# Designing a minibinder against 5-carboxymethyl-2-hydroxymuconate Delta-isomerase

The target, 5-carboxymethyl-2-hydroxymuconate Delta-isomerase from Rhodobacterales: MPHIVVEYAGLDLPEGLIEALTEAMAAHPEVPETAVKLRAYRADSFRLLSGETAFVNVTLRLMDTRPEVQHMELADAALAVLETHLPGSCALGVETASIPRSSFRKRGGLSEA

The starting binder: MFSERKRREFERLLEELWYDGGFSESEIIVFMRIFERIERRGDERRYYRLLRLLRRLLRAARQ

Co-folded model of the target and the binder:
């Protein structure tokens, strides 16, 4: 299931960004719509050597059973959301993290043997 | 099974995003691929969700 983790500093997240990120994941036909979960964290301290004054980084946490092309599609969709909502002075990044299915447990689908 | 009208509306939104929304070629390609999967499955709910997303992105880009 996709978890979206937003890490940011140097600005407040614009209105609509969180909604657009979740909608971008839910629009993908391989993503269960009700499984999309997002959380955002502001860093207490940060430093950017680039001269940019803010950053937003998105990690898409995806099961390791998803093919690489889906990681790329979801990451590209998430970046498009960030680019349309955030100023050019904000450093942007999107990455995916593969979560091992073998150790993942959840309610409602406790075992995927 | 998807109507040609649905494909044309999707393509029109991508054109607007290309000209007005600052979409790169790679972004156009990724949404084309997502649409093609939706179209192959006849997934009308995902089609309307995708259109809603693209309209949201276009509004955000125009602000």

Every structure and binding outcome here comes from prediction rather than measurement.

## L50E

L50, in the binder's third helix, rests against target A27. Is the starting design, our first baseline, improved by L50E?

It appears not; predicted binding worsens sharply. The model cannot place the variant with confidence, probably because a carboxylate is costly to bury against an alanine.

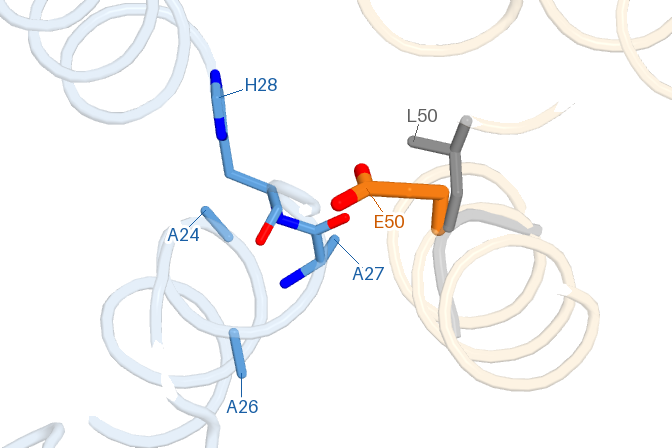
L50E laid onto the baseline pose near target A26, A27 and H28, with the old side chain gray, the new one orange and target residues blue. Only one of the repeated predictions is pictured each time, with dashes for its possible hydrogen bonds; the text follows the consensus of the predictions, so the two can differ.

## S24P

Binder S24 lies in a loop and has no steady contact with the target. Does S24P raise, lower or preserve binding?

It lowers predicted binding. Proline makes no lasting contact either, while binder F23 gains target T84 and binder F31 loses target A77. A stiffer loop may shift the helix that follows it.

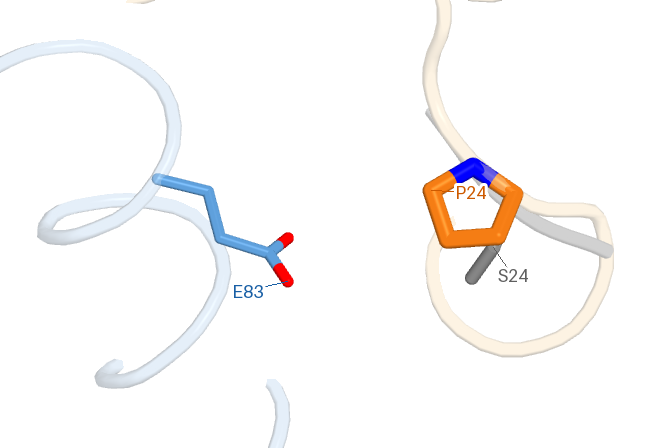
S24P, shown with target E83.

## R49W

R49, in the binder's third helix, forms salt bridges with target E23 and E33 and lies against A26 and A27. Compared with the baseline, does the R49W version bind better?

No, predicted binding declines steeply, and no reliable pose emerges. Tryptophan cannot pair with the glutamates, and its rigid ring may fit poorly where a flexible chain lay.

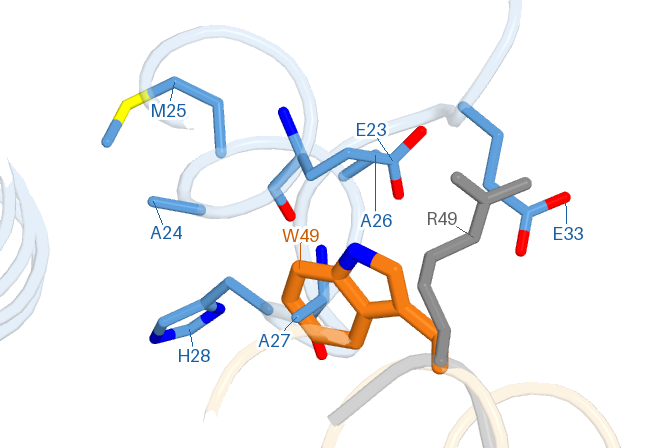
R49W laid onto the baseline pose near target E23, A26, A27 and E33.

## R56Y

R56, further along that helix, touches target A20. Would the R56Y variant bind less well than the baseline?

Yes, less well, by prediction. Tyrosine keeps A20 and hydrogen-bonds to target H85. Binder L57 gains target T84, but binder A60 loses both T84 and H85, so the ring may be pushing the helix end aside.

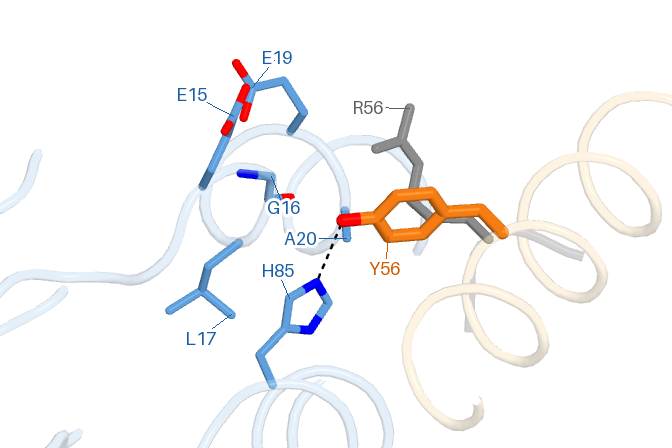
R56Y near target E19, A20 and H85.

## R49K

With R49K, the binder arginine bridging target E23 and E33 becomes a lysine. Does this variant still hold onto the target as well?

Yes, about as well in the model. Lysine keeps the E33 salt bridge and the A27 contact, and binder R56 takes over the pairing with E23. A flexible positive side chain seems sufficient. With no gain, the baseline keeps R49.

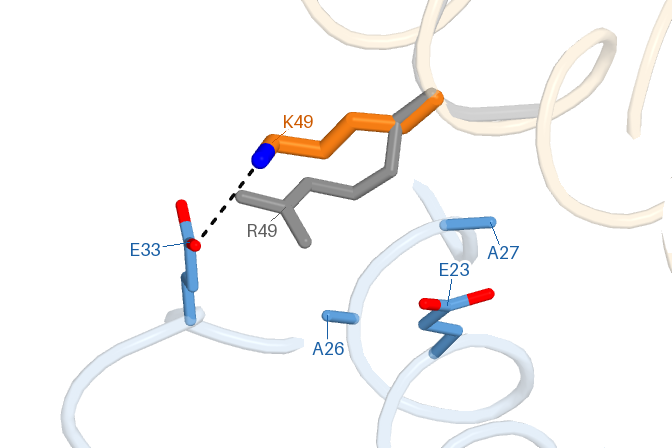
R49K with target E23, A26, A27 and E33.

## R46K

Binder R46, in the third helix, hydrogen-bonds to the backbone of target A26, H28 and V31, touches P29 and forms a salt bridge with E33. Does the R46K variant gain or lose affinity?

It gains predicted affinity and becomes the baseline. Lysine preserves the hydrogen bonds and the salt bridge, and now also lies against target H28. A closer fit to this target loop may account for the gain.

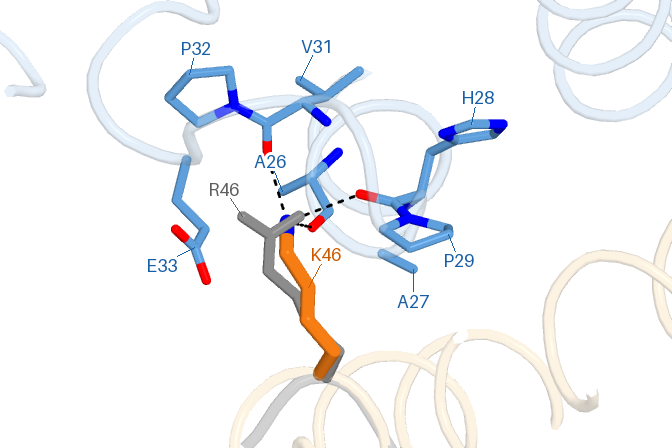
R46K beside target A26, H28, P29, V31 and E33.

## E27A

E27, in the binder's second helix, touches target A80 and sits close to target E83. Is the binder improved by E27A?

It appears so; predicted binding strengthens, and the substitution is carried forward. Alanine only grazes A80, and target T84 trades its contact with binder A60 for one with binder F23. The likely benefit is relief of the repulsion between two glutamates.

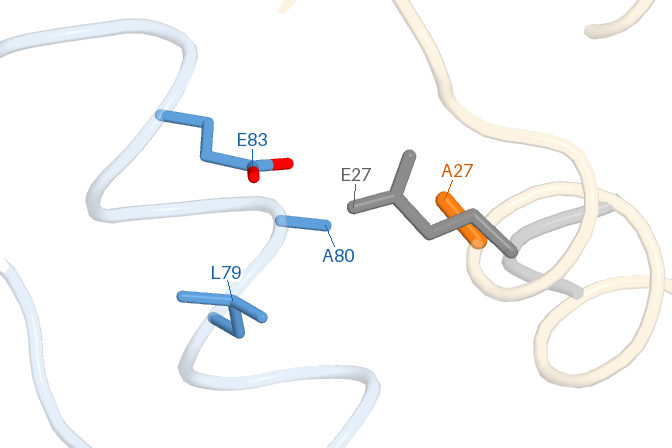
E27A facing target L79, A80 and E83.

## I38L

Binder I38, in the second helix, rests on target P29. Does I38L raise, lower or preserve binding?

It preserves predicted binding. Leucine covers the same proline, suggesting that the exact branching matters little. The baseline keeps I38.

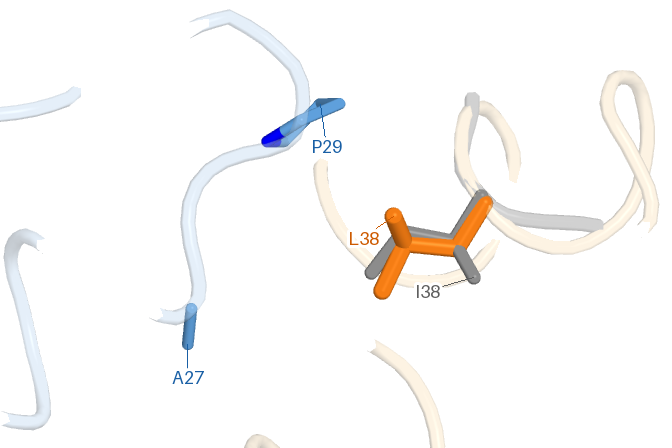
I38L with target A27 and P29.

## V30T, I34R and R56M

In the baseline, binder V30 touches target E73 and D76, binder I34 covers target H28 and P29, and binder R56 meets target A20. Does a version with V30T, I34R and R56M bind better?

No, predicted binding falls a long way. T30 keeps only D76. R34 stays on H28 and hydrogen-bonds to the backbone of target A24, but leaves P29. M56 spreads across target E19, A20 and E23, while binder F23 loses target A80. Burying a charge at position 34 is a plausible cost, but no single substitution can be blamed.

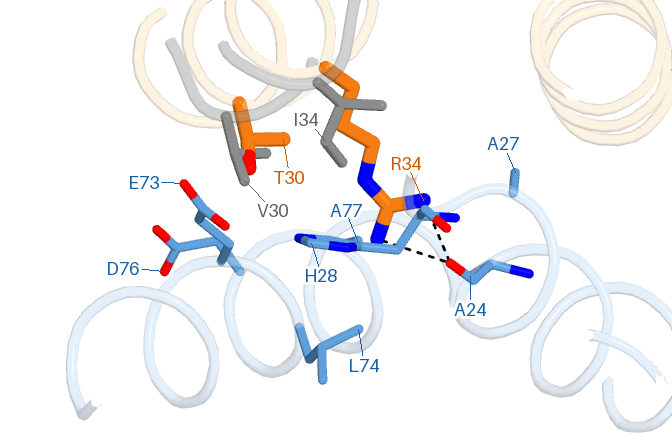
I34R and V30T near target A24, H28, E73 and D76.

## R33K

Binder R33, in the second helix, only brushes target V69 and E73. Would the R33K variant bind less well than the baseline?

No, it is expected to bind about as well. Lysine lightly touches E73, and the same charge at the rim of the interface probably serves the same purpose. R33 stays.

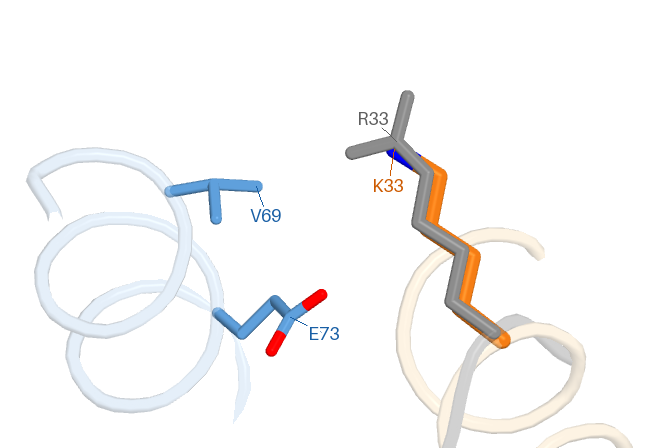
R33K with target V69 and E73.

## F31L

F31, in the binder's second helix, sits against target A77. Does the F31L variant still hold on as well?

No, it is predicted to hold on far less well. Leucine finds no steady contact, and binder R56 loses target A20, although binder L57 gains target T84. An alanine-lined surface probably needs the larger ring to reach and fill it.

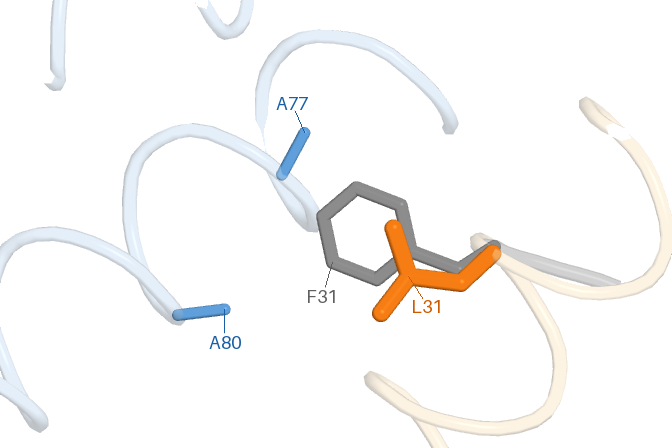
F31L opposite target A77 and A80.

## R37V, L53N and L57F

Binder R37 touches target P29 and pairs with E73, binder L53 lies on target E23 and A24, and binder L57 meets target V81. Does a variant with R37V, L53N and L57F gain or lose affinity?

It loses a great deal of predicted affinity, and its placement is uncertain. The substitutions remove a salt bridge, make a hydrophobic contact polar and add a ring near V81. Any of these could contribute.

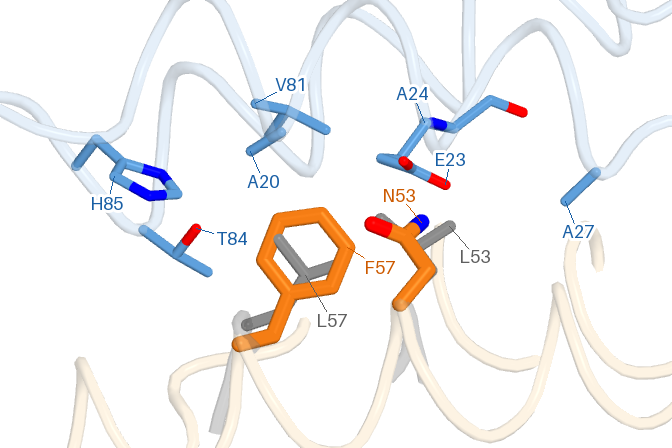
L57F and L53N near target E23, A24, V81 and T84.

## R49Y

Binder R49 still pairs with target E23 and E33 and lies across A26 and A27. Is the binder improved by R49Y?

It appears not; predicted binding is much worse. The binder adopts a different pose, with tyrosine hydrogen-bonding to the backbone of target A24 and touching A27, H28, E73 and A77. As with tryptophan, the salt bridges are gone, which suggests that they help fix the binder's position.

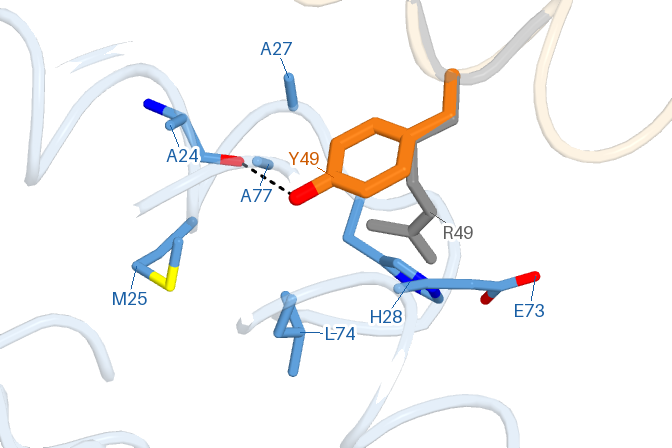
R49Y with the old binder laid onto the new pose, near target A24, H28, E73 and A77.

## V30A, R49Y and R56P

Binder V30 contacts target E73 and D76, binder R49 bridges target E23 and E33, and binder R56 touches target A20. Does combining V30A, R49Y and R56P raise, lower or preserve binding?

It lowers predicted binding greatly. A30 keeps only D76, Y49 lies on target A26, A27 and E33 without salt bridges, and P56 has no lasting contact. The binder also loses its packing from F23 to A80, I34 to P29 and L57 to V81. R49Y is damaging on its own, and proline may additionally distort the third helix.

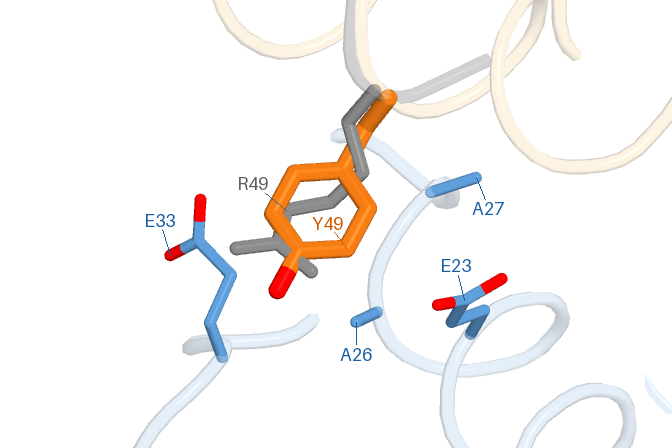
R49Y in the combined variant, with target E23, A26, A27 and E33.

## L57Y

L57, late in the binder's third helix, rests on target V81. Compared with the baseline, does the L57Y version bind better?

No, predicted binding drops heavily. Tyrosine leaves V81 for target T84 and H85. Despite some new contacts elsewhere, binder F23 and F31 lose target A80 and A77. The ring seems too bulky for this spot and may unsettle the neighboring hydrophobic packing.

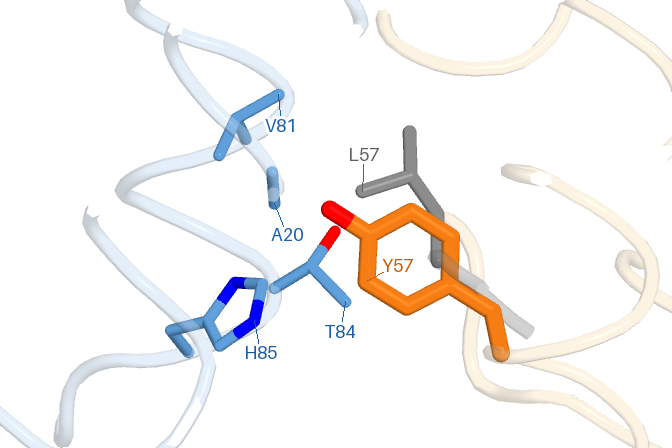
L57Y near target V81, T84 and H85.

## S26R, V30T and L57M

Binder S26, in the second helix, has no steady target contact; binder V30 touches target E73 and D76, and binder L57 touches target V81. Would a variant with S26R, V30T and L57M bind less well than the baseline?

No, it is predicted to bind better, and all three substitutions are carried forward. R26 reaches D76, T30 keeps its contacts and adds a hydrogen bond to D76, and M57 spans target A80, V81 and T84. Binder F31 gains A80 and binder A61 forms a backbone hydrogen bond with T84, though binder I34 loses target P29.

Polar partners suit an aspartate, and flexible methionine can follow a shallow hydrophobic surface. The credit cannot be divided, however, and V30T also appears in a much weaker variant above.

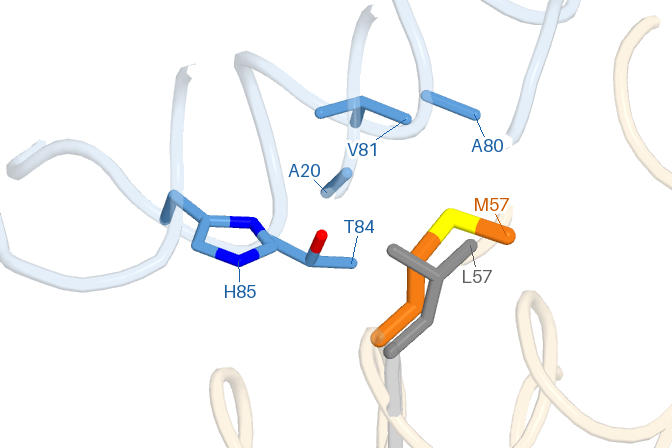
L57M with target A80, V81, T84 and H85.

## I38T

Binder I38 continues to cover target P29. Does the I38T variant still hold on as well?

Yes, about as well by prediction. Threonine scarcely reaches P29, but binder R33 and I34 now lie against target E73, and binder R37 against target E30. These contacts may compensate, or position 38 may simply contribute little. I38 is retained.

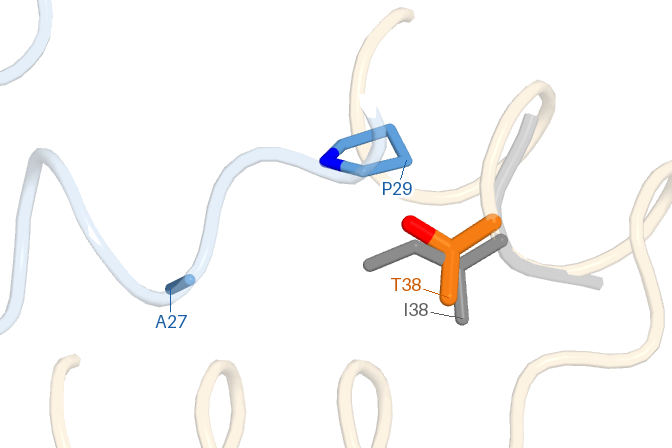
I38T with target A27 and P29.

## K46Y

Binder K46 hydrogen-bonds to the backbone of target A26, H28 and V31, lies on A27, H28 and P29, and pairs with E33. Does the K46Y variant gain or lose affinity?

Neither; predicted affinity is about the same, so K46 stays. Tyrosine keeps the packing and the V31 hydrogen bond but gives up the other polar contacts. Binder R41 gains a hydrogen bond to the backbone of target P29, and binder R56 replaces R49 as the partner of target E23. A snug fit against the loop, which lysine and tyrosine share, may matter more than charge here.

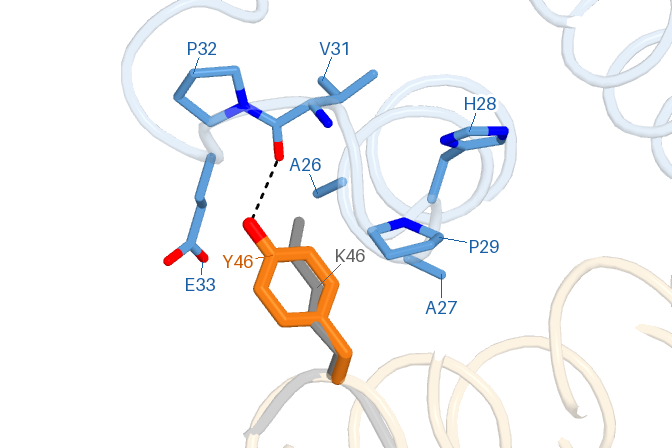
K46Y beside target A27, H28, P29, V31 and E33.

## F23Y

F23, in the loop before the binder's second helix, lies on target A80 and T84. Is the binder improved by F23Y?

It appears not; predicted binding worsens, and F23 stays. Tyrosine keeps T84 but loses A80, and binder A61 loses its packing and backbone hydrogen bond with T84. The added hydroxyl probably fits poorly in this largely nonpolar corner.

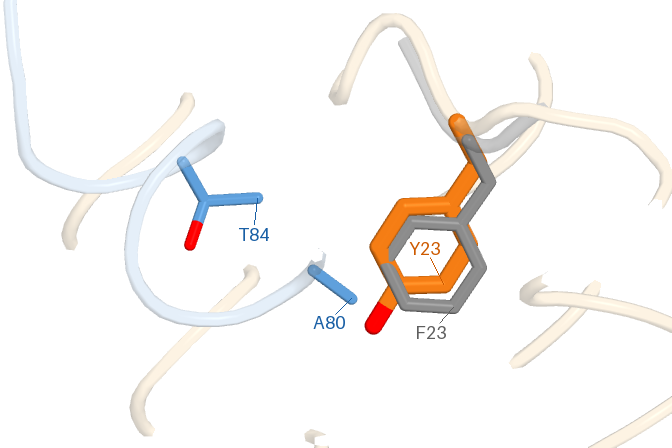
F23Y with target A80 and T84.

## What does this target want from a binder?

The best design overall carries S26R, E27A, V30T, R46K and L57M. Its modelled interface is confident, and its predicted binding is far better than that of the starting design.

Its sequence: MFSERKRREFERLLEELWYDGGFSERAIITFMRIFERIERRGDERKYYRLLRLLRRMLRAARQ

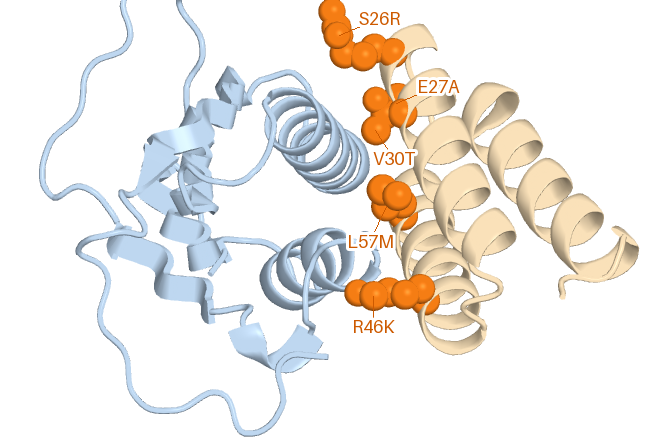
The whole final complex, with the target pale blue, the binder pale orange and the side chains that differ from the start as orange spheres.

The predictions favor hydrophobic cover for target A77, A80, V81 and T84. That means phenylalanine at binder positions 23 and 31 and a nonaromatic hydrophobic chain at 57, methionine in the best design. Leucine at 50 is favored over glutamate. Binder I34 and L53 cover target H28 and A24, though neither is tested alone.

Around this patch, the predictions favor positive or polar partners for the target's acidic residues. Binder position 49 needs arginine or lysine near target E23 and E33. Binder R26 and T30 meet target D76, R33 and R37 pair with target E73, and R41 pairs with target E30. Position 46 does well with lysine or tyrosine fitted against the target loop from H28 to V31, and position 27 does better with alanine than with an acid near target E83. Position 38 tolerates leucine or threonine, and position 33 tolerates lysine.

The predictions disfavor aromatic rings at binder position 49, tyrosine at 23, 56 or 57, leucine at 31 and proline at 24. Several of these make new contacts while disturbing existing ones, so a substitution is best judged by its effect on the whole interface.